The starting design was a nanobody (VHH) set against a YolD-like protein from Cytophagales, possibly a single domain of it. All structures and binding outcomes here are computational estimates, and none was measured.

Target sequence: MKTVEKIEKEQIKQLKFCRKEVLADKDARKKRDFDLMRAQALGNLLKNKVSITFETADEKVYQVQTTIWAVGSEFVCLKSDISIPINSIIEIE

Starting nanobody: QVQLQESGGGLVQPGGSLRLSCAASGRTGRTFAEGWFRQAPGKGREFVASILLYNLRTDYTDSVKGRFTISRDNAKNTMYLQMNNLKPEDTATYYCARQTNLRDVRNPEDYDHWGQGTQVTVSS

Predicted starting complex, target first:
């Protein structure tokens, strides 16, 4: 059974992530990259929150409402000690 | 909005095979999952199979595992259900459906768009 569970960003530290790319479609991966860069700009300039949907190693799906502080090559940083692997992200809205 | 059209139903002998198709047309928004459901007379809609579009993982109800295979052709925007080793208890109207937000893929109330259905009859 697959459902989306809403989560607070402080709980993300407890989660384990699979290192495999979650998106099968290459065009979806490109869209994710564009959406992350846009969300970073909104978070840095306007402090706007975005909704990030992601999958953990146990195949559970979570959604967090947060600002994005930085987008690296492999991770999205939400706070200094909280990050989500980009390859675990299903969608940003 | 999106329109879903099933095809491929018919009358088949026990042990036979059918391949159902679900073609999607019209303006399609974001879709997280597609599914097949079936309904026998006097019963509610029963989950058969689903496919998640983001990772192509599948789920099946126990009674069809090993006999039915859900798949998808992205270029044609078409989902398929290959049904092998059909049994009389598989007789039902089969519906395809789309879920625009990720919710319970087994719950028919969580699907937003439905086809009109195609009849599958496995003769006794």

Residues are numbered sequentially along each chain, not by an antibody scheme. All three CDRs touched the target. In CDR1, R30 formed salt bridges with the target's strand residues E91 and E93, while F32 lay against I90 and E91. In CDR2, Y54 sat against target V22, L23 and I90, L56 rested on A24, and R57 paired with E55 and E59. CDR3 reached the target's N-terminal segment through L102 and D104, and L52 of CDR2 touched it at K2. Each design was made from the best one so far, called the parent, and compared with it.

## Design 1: R30->P

With R30->P in CDR1, the design scored below the parent. The arginine had lain against target E91 and formed salt bridges with E91 and E93. Proline has no charge to offer these carboxylates and also restricts the backbone, either of which may have mattered here. The variant could not be placed reliably on the target.

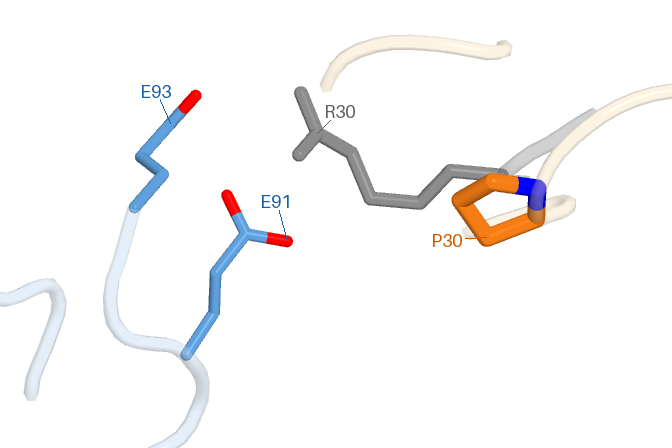
R30->P laid onto the parent's pose near E91 and E93, with the old side chain gray, the new one orange and target residues blue. Here and below, any dashes link polar atoms that lie close in one sampled model; the description keeps to bonds found in a majority of the models.

## Design 2: D104->F

The CDR3 mutation D104->F was expected to reduce affinity. The aspartate had rested against target M1, at the very start of the chain. Phenylalanine can pair well with methionine, but no dependable pose emerged, and that old contact did not explain the decline.

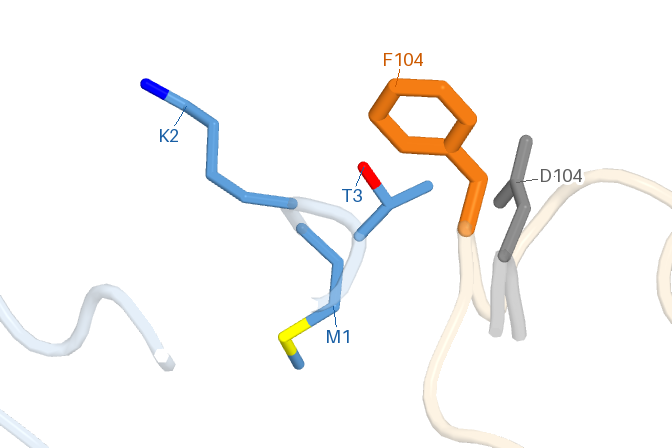
D104->F beside target M1, K2 and T3.

## Design 3: L102->E

By the model, L102->E made the nanobody less likely to bind. This CDR3 leucine had nestled against target K2, V4 and V61. Although glutamate could in principle pair with the lysine, a carboxylate probably suited the valines poorly. Its actual contacts were unknown because the pose was uncertain.

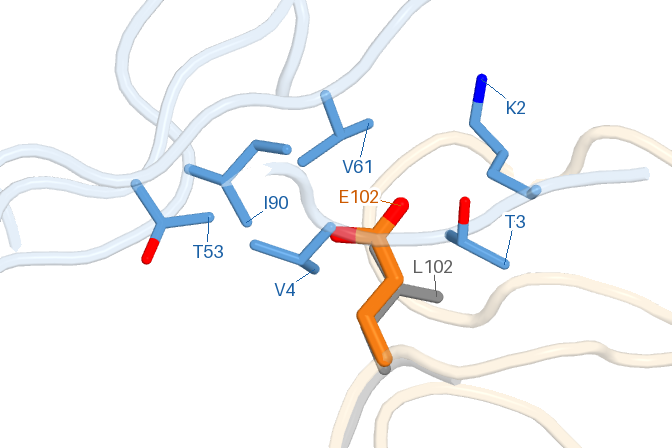
L102->E laid onto the parent's pose among target K2, T3, V4, T53, V61 and I90.

## Design 4: Y54->E

Y54->E, in CDR2, scored below the parent. The tyrosine had covered target V22, L23 and I90 and hydrogen-bonded to E55, while its backbone bonded to that of A24. Glutamate would bring a negative charge to a nonpolar patch bordered by an acid, a likely mismatch. The model found no convincing placement.

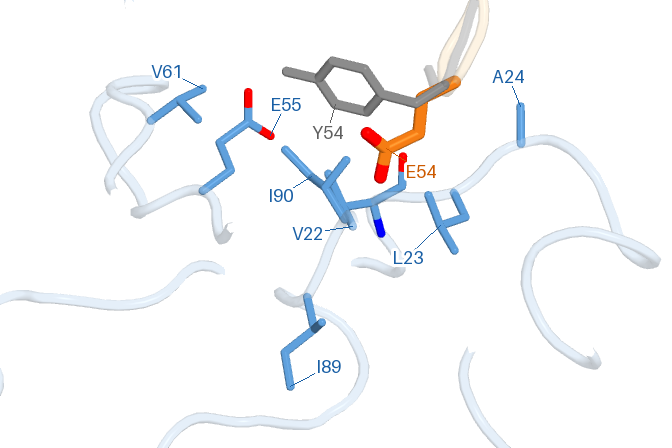
Y54->E laid onto the parent's pose among target V22, L23, A24, E55, V61, I89 and I90.

## Design 5: L102->K

The L102->K design was less likely to bind, by the model. Lysine put a positive charge where leucine had met target K2, V4 and V61, and the binding mode became uncertain. With both charges faring poorly, the position appeared to need a nonpolar side chain.

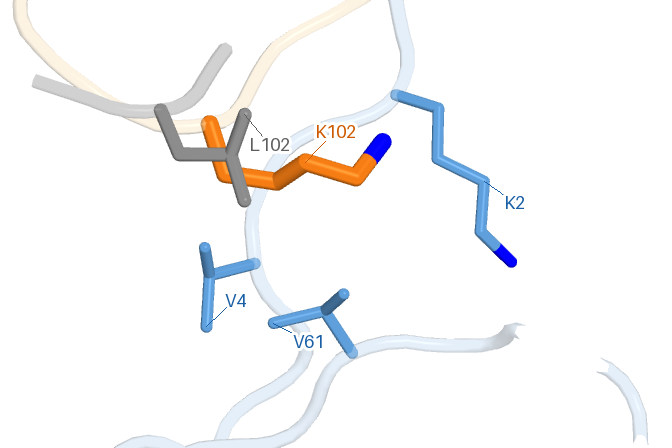
L102->K near target K2, V4 and V61.

## Design 6: R30->H

R30->H scored about level with the parent and was not kept. Histidine is shorter than arginine and mostly neutral, so it would be a weak substitute in the salt bridges to target E91 and E93. No trustworthy pose was obtained, but the tie suggested that losing those bridges could not alone account for the proline result.

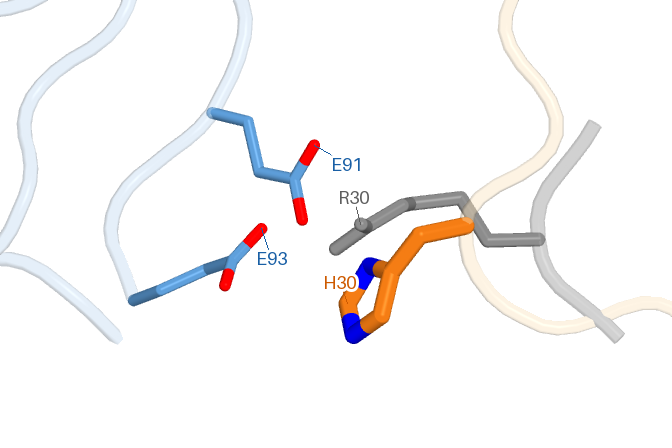
R30->H near target E91 and E93.

## Design 7: F32->Y

Predicted affinity was essentially unchanged by F32->Y in CDR1. Phenylalanine had lain against target I90 and E91, whereas tyrosine gave up that packing and hydrogen-bonded to E91. The gain and loss may have cancelled, and the starting design remained the parent.

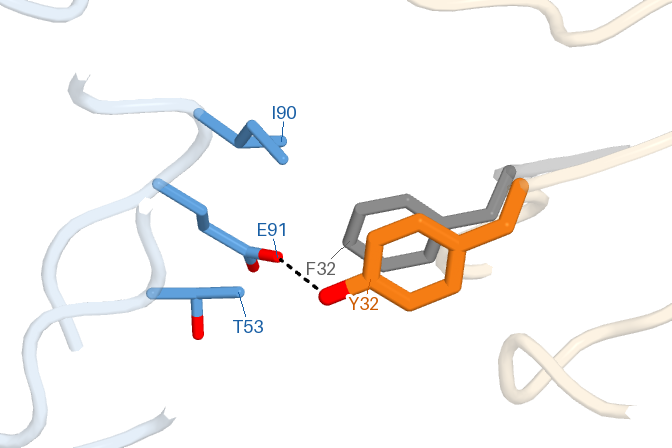
F32->Y beside target T53, I90 and E91.

## Design 8: F32->R

F32->R was expected to enhance affinity and became the new parent. The arginine no longer touched target I90, but it lay along E91 and formed a salt bridge with it. A charged partner seemed to suit this glutamate better than an aromatic ring or a neutral hydrogen bond. The gain came even though the binder lost packing elsewhere: R30 on E91, L52 on K2 and L102 on V61.

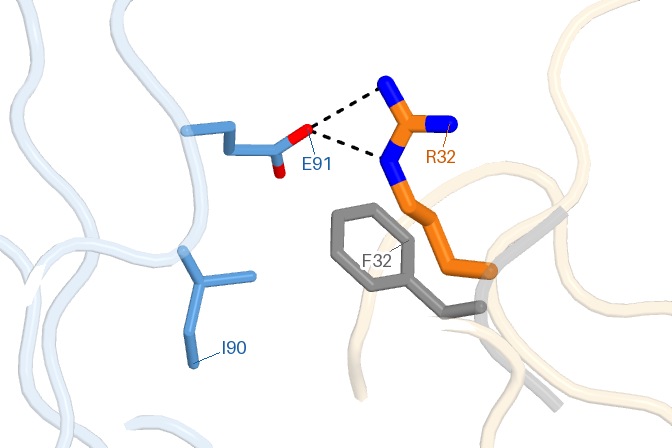
F32->R beside target I90 and E91.

## Design 9: Y54->I

Y54->I scored far below the parent. Isoleucine kept the hydrophobic character suited to target V22, L23 and I90, but had neither the ring's reach nor a hydroxyl for E55. The complex could not be modelled with confidence. Being nonpolar was apparently not enough at this position.

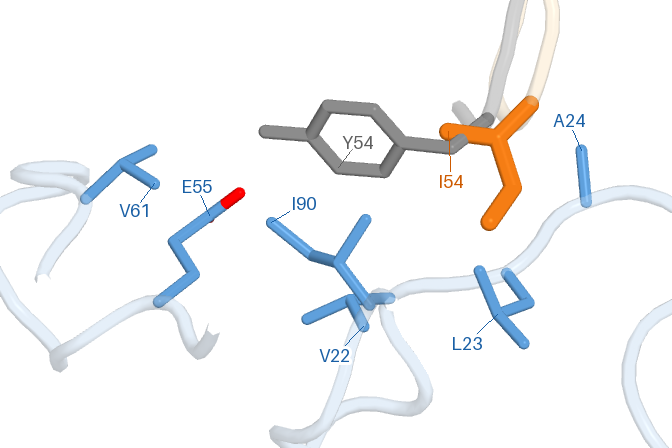
Y54->I laid onto the parent's pose among target V22, L23, A24, E55, V61 and I90.

## Design 10: L56->Y

With L56->Y in CDR2, the nanobody was more likely to bind, by the model, and the mutation was carried forward alongside R32. Leucine had touched only target A24. Tyrosine kept that contact, extended along the loop to D25 and hydrogen-bonded to it. Its length and polar tip probably fitted a surface where a small nonpolar residue adjoins an acid.

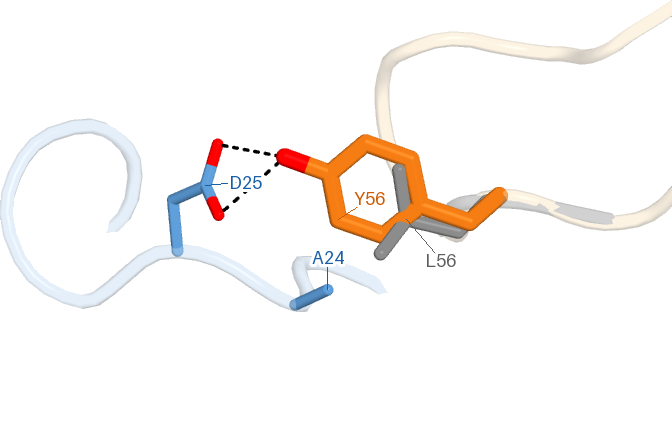
L56->Y against target A24 and D25.

## Design 11: L102->A

A large reduction in affinity was predicted for L102->A. In this parent the leucine sat against target I90, its contacts having shifted since the start. Alanine's methyl group was probably too short to fill that space, although the variant's pose was too uncertain to confirm it.

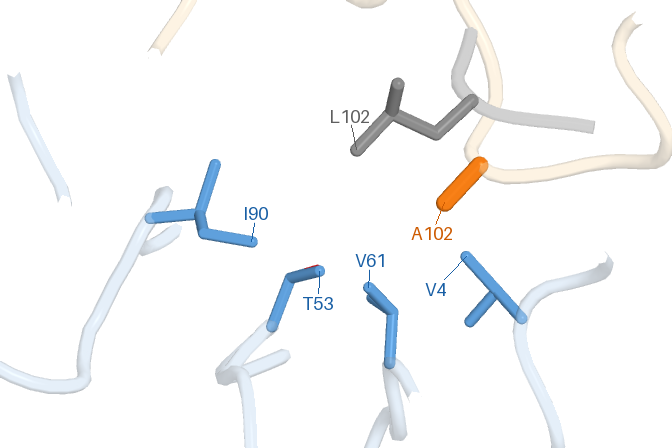
L102->A near target V4, T53, V61 and I90.

## Design 12: Y54->D

Y54->D left the design much less likely to bind, by the model. Aspartate removed the ring that covered target V22, L23 and I90, and exchanged a hydrogen-bond donor for a charge that would repel E55. As with glutamate, no reliable binding mode appeared.

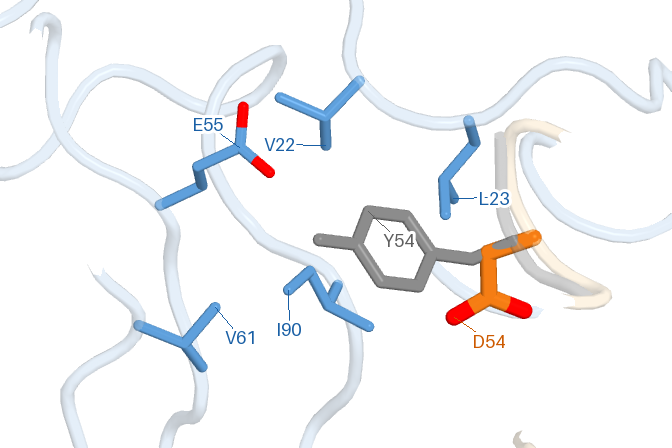
Y54->D laid onto the parent's pose near target V22, L23, E55, V61 and I90.

## Design 13: V105->W

The CDR3 mutation V105->W scored above the parent and was retained with R32 and Y56. Valine had only grazed target M1. Tryptophan spread across T3, V4 and V61, and a backbone hydrogen bond formed with T3, so the large ring seemed to use surface that valine could not reach.

Other contacts moved too. Binder N101 gained packing and a hydrogen bond with target E93, and L102 gained a backbone hydrogen bond with E91. R30 lost its salt bridge to E93, and Y56 no longer lay against D25. The benefit may have come partly from this resettling.

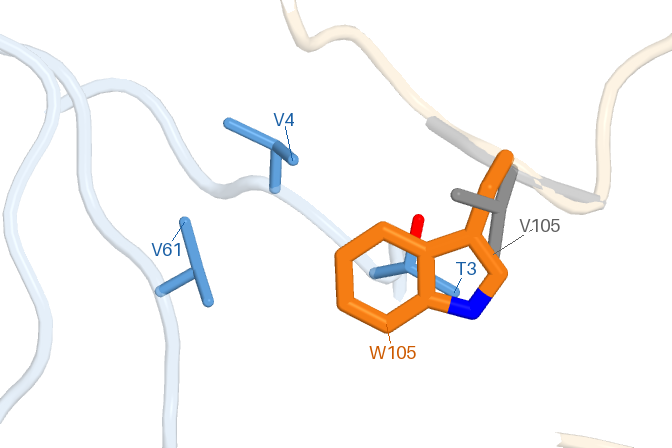
V105->W with target T3, V4 and V61, the parent binder laid onto the new pose.

## Design 14: L102->V

L102->V was expected to reduce affinity sharply. Leucine had met target I90 and made a backbone hydrogen bond with E91; valine lost both and touched V4 instead. Binder N101 let go of E93, and R57 stopped packing against E59. New salt bridges from R30 and R32 to E93 did not compensate. The shorter, beta-branched side chain apparently could not hold CDR3 in the same place.

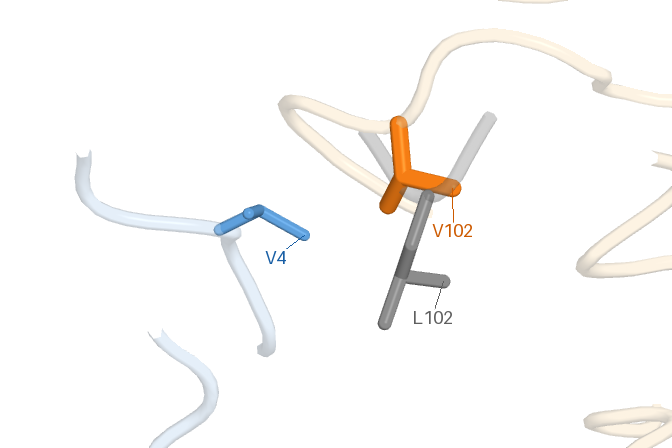
L102->V with target V4, the parent binder laid onto the new pose.

## Design 15: R30->P

On this parent, R30->P scored higher and was carried forward. By now the arginine had no salt bridges and sat near K31, a like charge on a target helix. Proline made no persistent target contact but removed that pairing. Binder N101 switched its hydrogen bond from E93 to E91, and L102 added contact with T53, while R32 came near K31.

The mutation had scored lower in the starting design, where R30 still paired with glutamates. Its value seemed to depend on the background: once R32 served E91 and R30 faced a lysine, the old arginine was probably a liability.

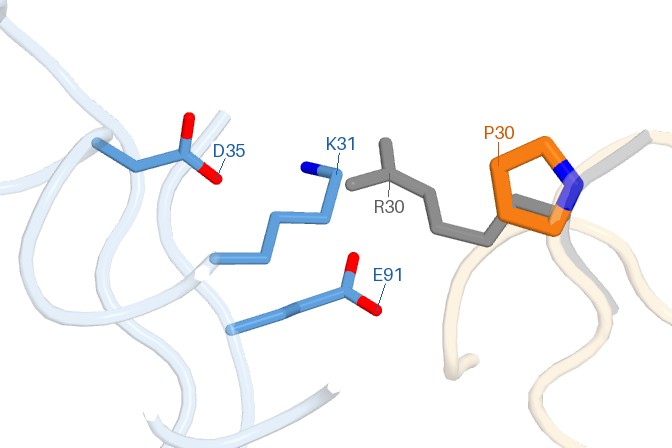
R30->P near target K31, D35 and E91.

## Design 16: N101->L

Affinity was expected to fall with N101->L in CDR3. Asparagine had lain against target E91 and E93 and hydrogen-bonded to E91. Leucine kept only the contact with E93, and neighbouring L102 came away from T53. Since the side chains are similar in size, the loss of a polar group beside the carboxylates was the likely cause.

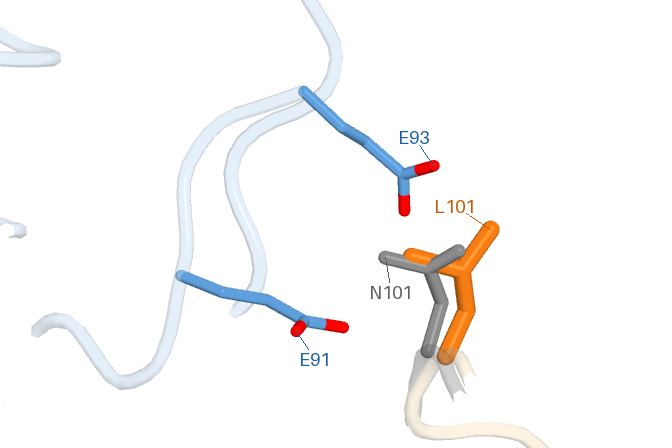
N101->L beside target E91 and E93.

## Design 17: Y54->V

The Y54->V design scored well below the parent, by a wide margin. Valine preserved the backbone hydrogen bond with target A24 and still touched L23 and I90, but it missed V22 and could not bond to E55. Elsewhere, Y56 lost its hydrogen bond to D25, R32 its packing on E91 and L102 its contact with T53. This suggested that the full tyrosine side chain helped seat all three CDRs.

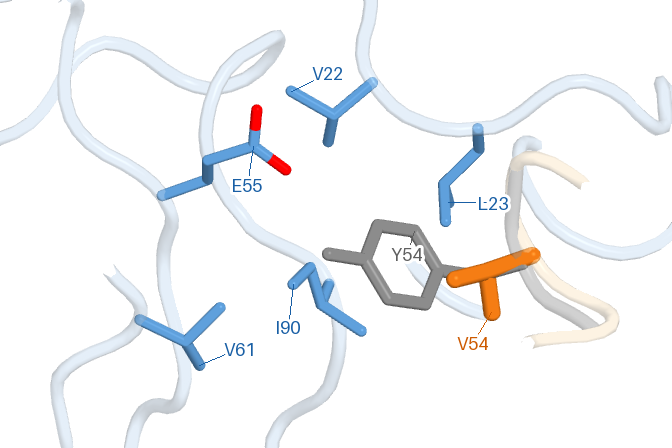
Y54->V among target V22, L23, E55, V61 and I90.

## Design 18: Y54->D

Repeated on the current parent, Y54->D again made binding far less likely, by the model. The tyrosine's contacts with target V22, L23, I90 and E55 were the same as before, and a short acid presumably suited them no better. The variant had no credible pose, so gains elsewhere had not made this residue dispensable.

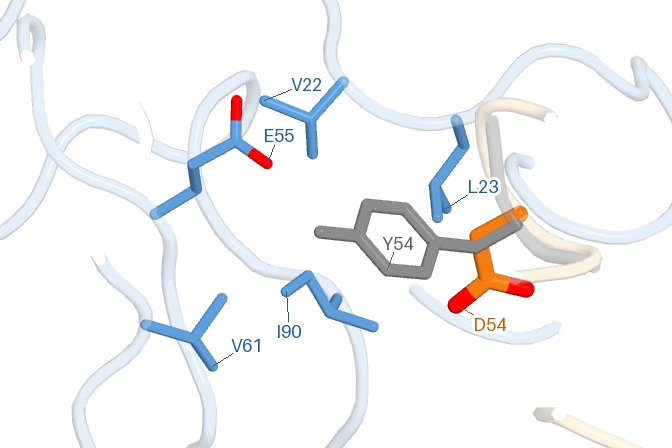
Y54->D laid onto the parent's pose near target V22, L23, E55, V61 and I90.

## The resulting nanobody

Design 15 was the best overall, carrying R30->P + F32->R + L56->Y + V105->W. It scored far above the starting design, and its interface was predicted with confidence.

Final sequence: QVQLQESGGGLVQPGGSLRLSCAASGRTGPTRAEGWFRQAPGKGREFVASILLYNYRTDYTDSVKGRFTISRDNAKNTMYLQMNNLKPEDTATYYCARQTNLRDWRNPEDYDHWGQGTQVTVSS

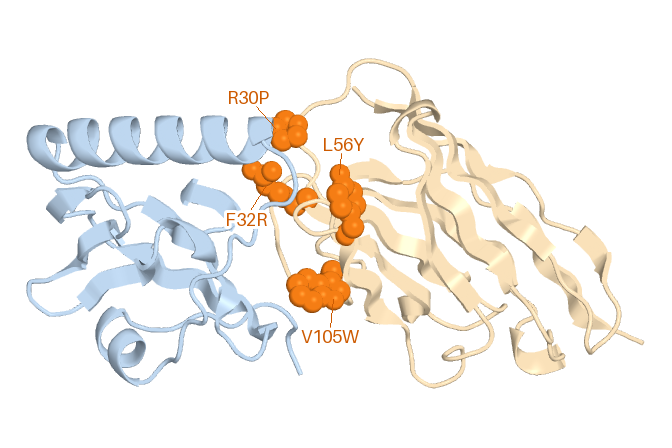
The whole final complex, with the target pale blue, the binder pale orange and side chains that differ from the start as orange spheres.

## What the predictions favored

The predictions favored nonpolar anchors around target I90, flanked by polar partners for the target's acids. Binder position 54 needed tyrosine, which covered V22, L23 and I90 while bonding to E55. Position 102 needed leucine, finally seated against T53 and I90. Every replacement tried at either site scored lower, whether charged or nonpolar.

Larger aromatics were favored where they reached additional target surface: tyrosine at binder position 56 for A24 and D25, and tryptophan at 105 for T3, V4 and V61. Beside target E91, the model preferred arginine at 32 and asparagine at 101. Binder R57 bridged to E55 and E59, R103 bridged to E93, and D104 and R106 met T3, though these contacts were not tested in the final background.

The changes to avoid were acids or aliphatic residues at 54, charged or shorter side chains at 102, leucine at 101 and, at least in the starting design, phenylalanine at 104. Positive charge appeared useful where it met a carboxylate, but less so near target K31. Proline at 30 was favored only after the arginine there had lost its acidic partners.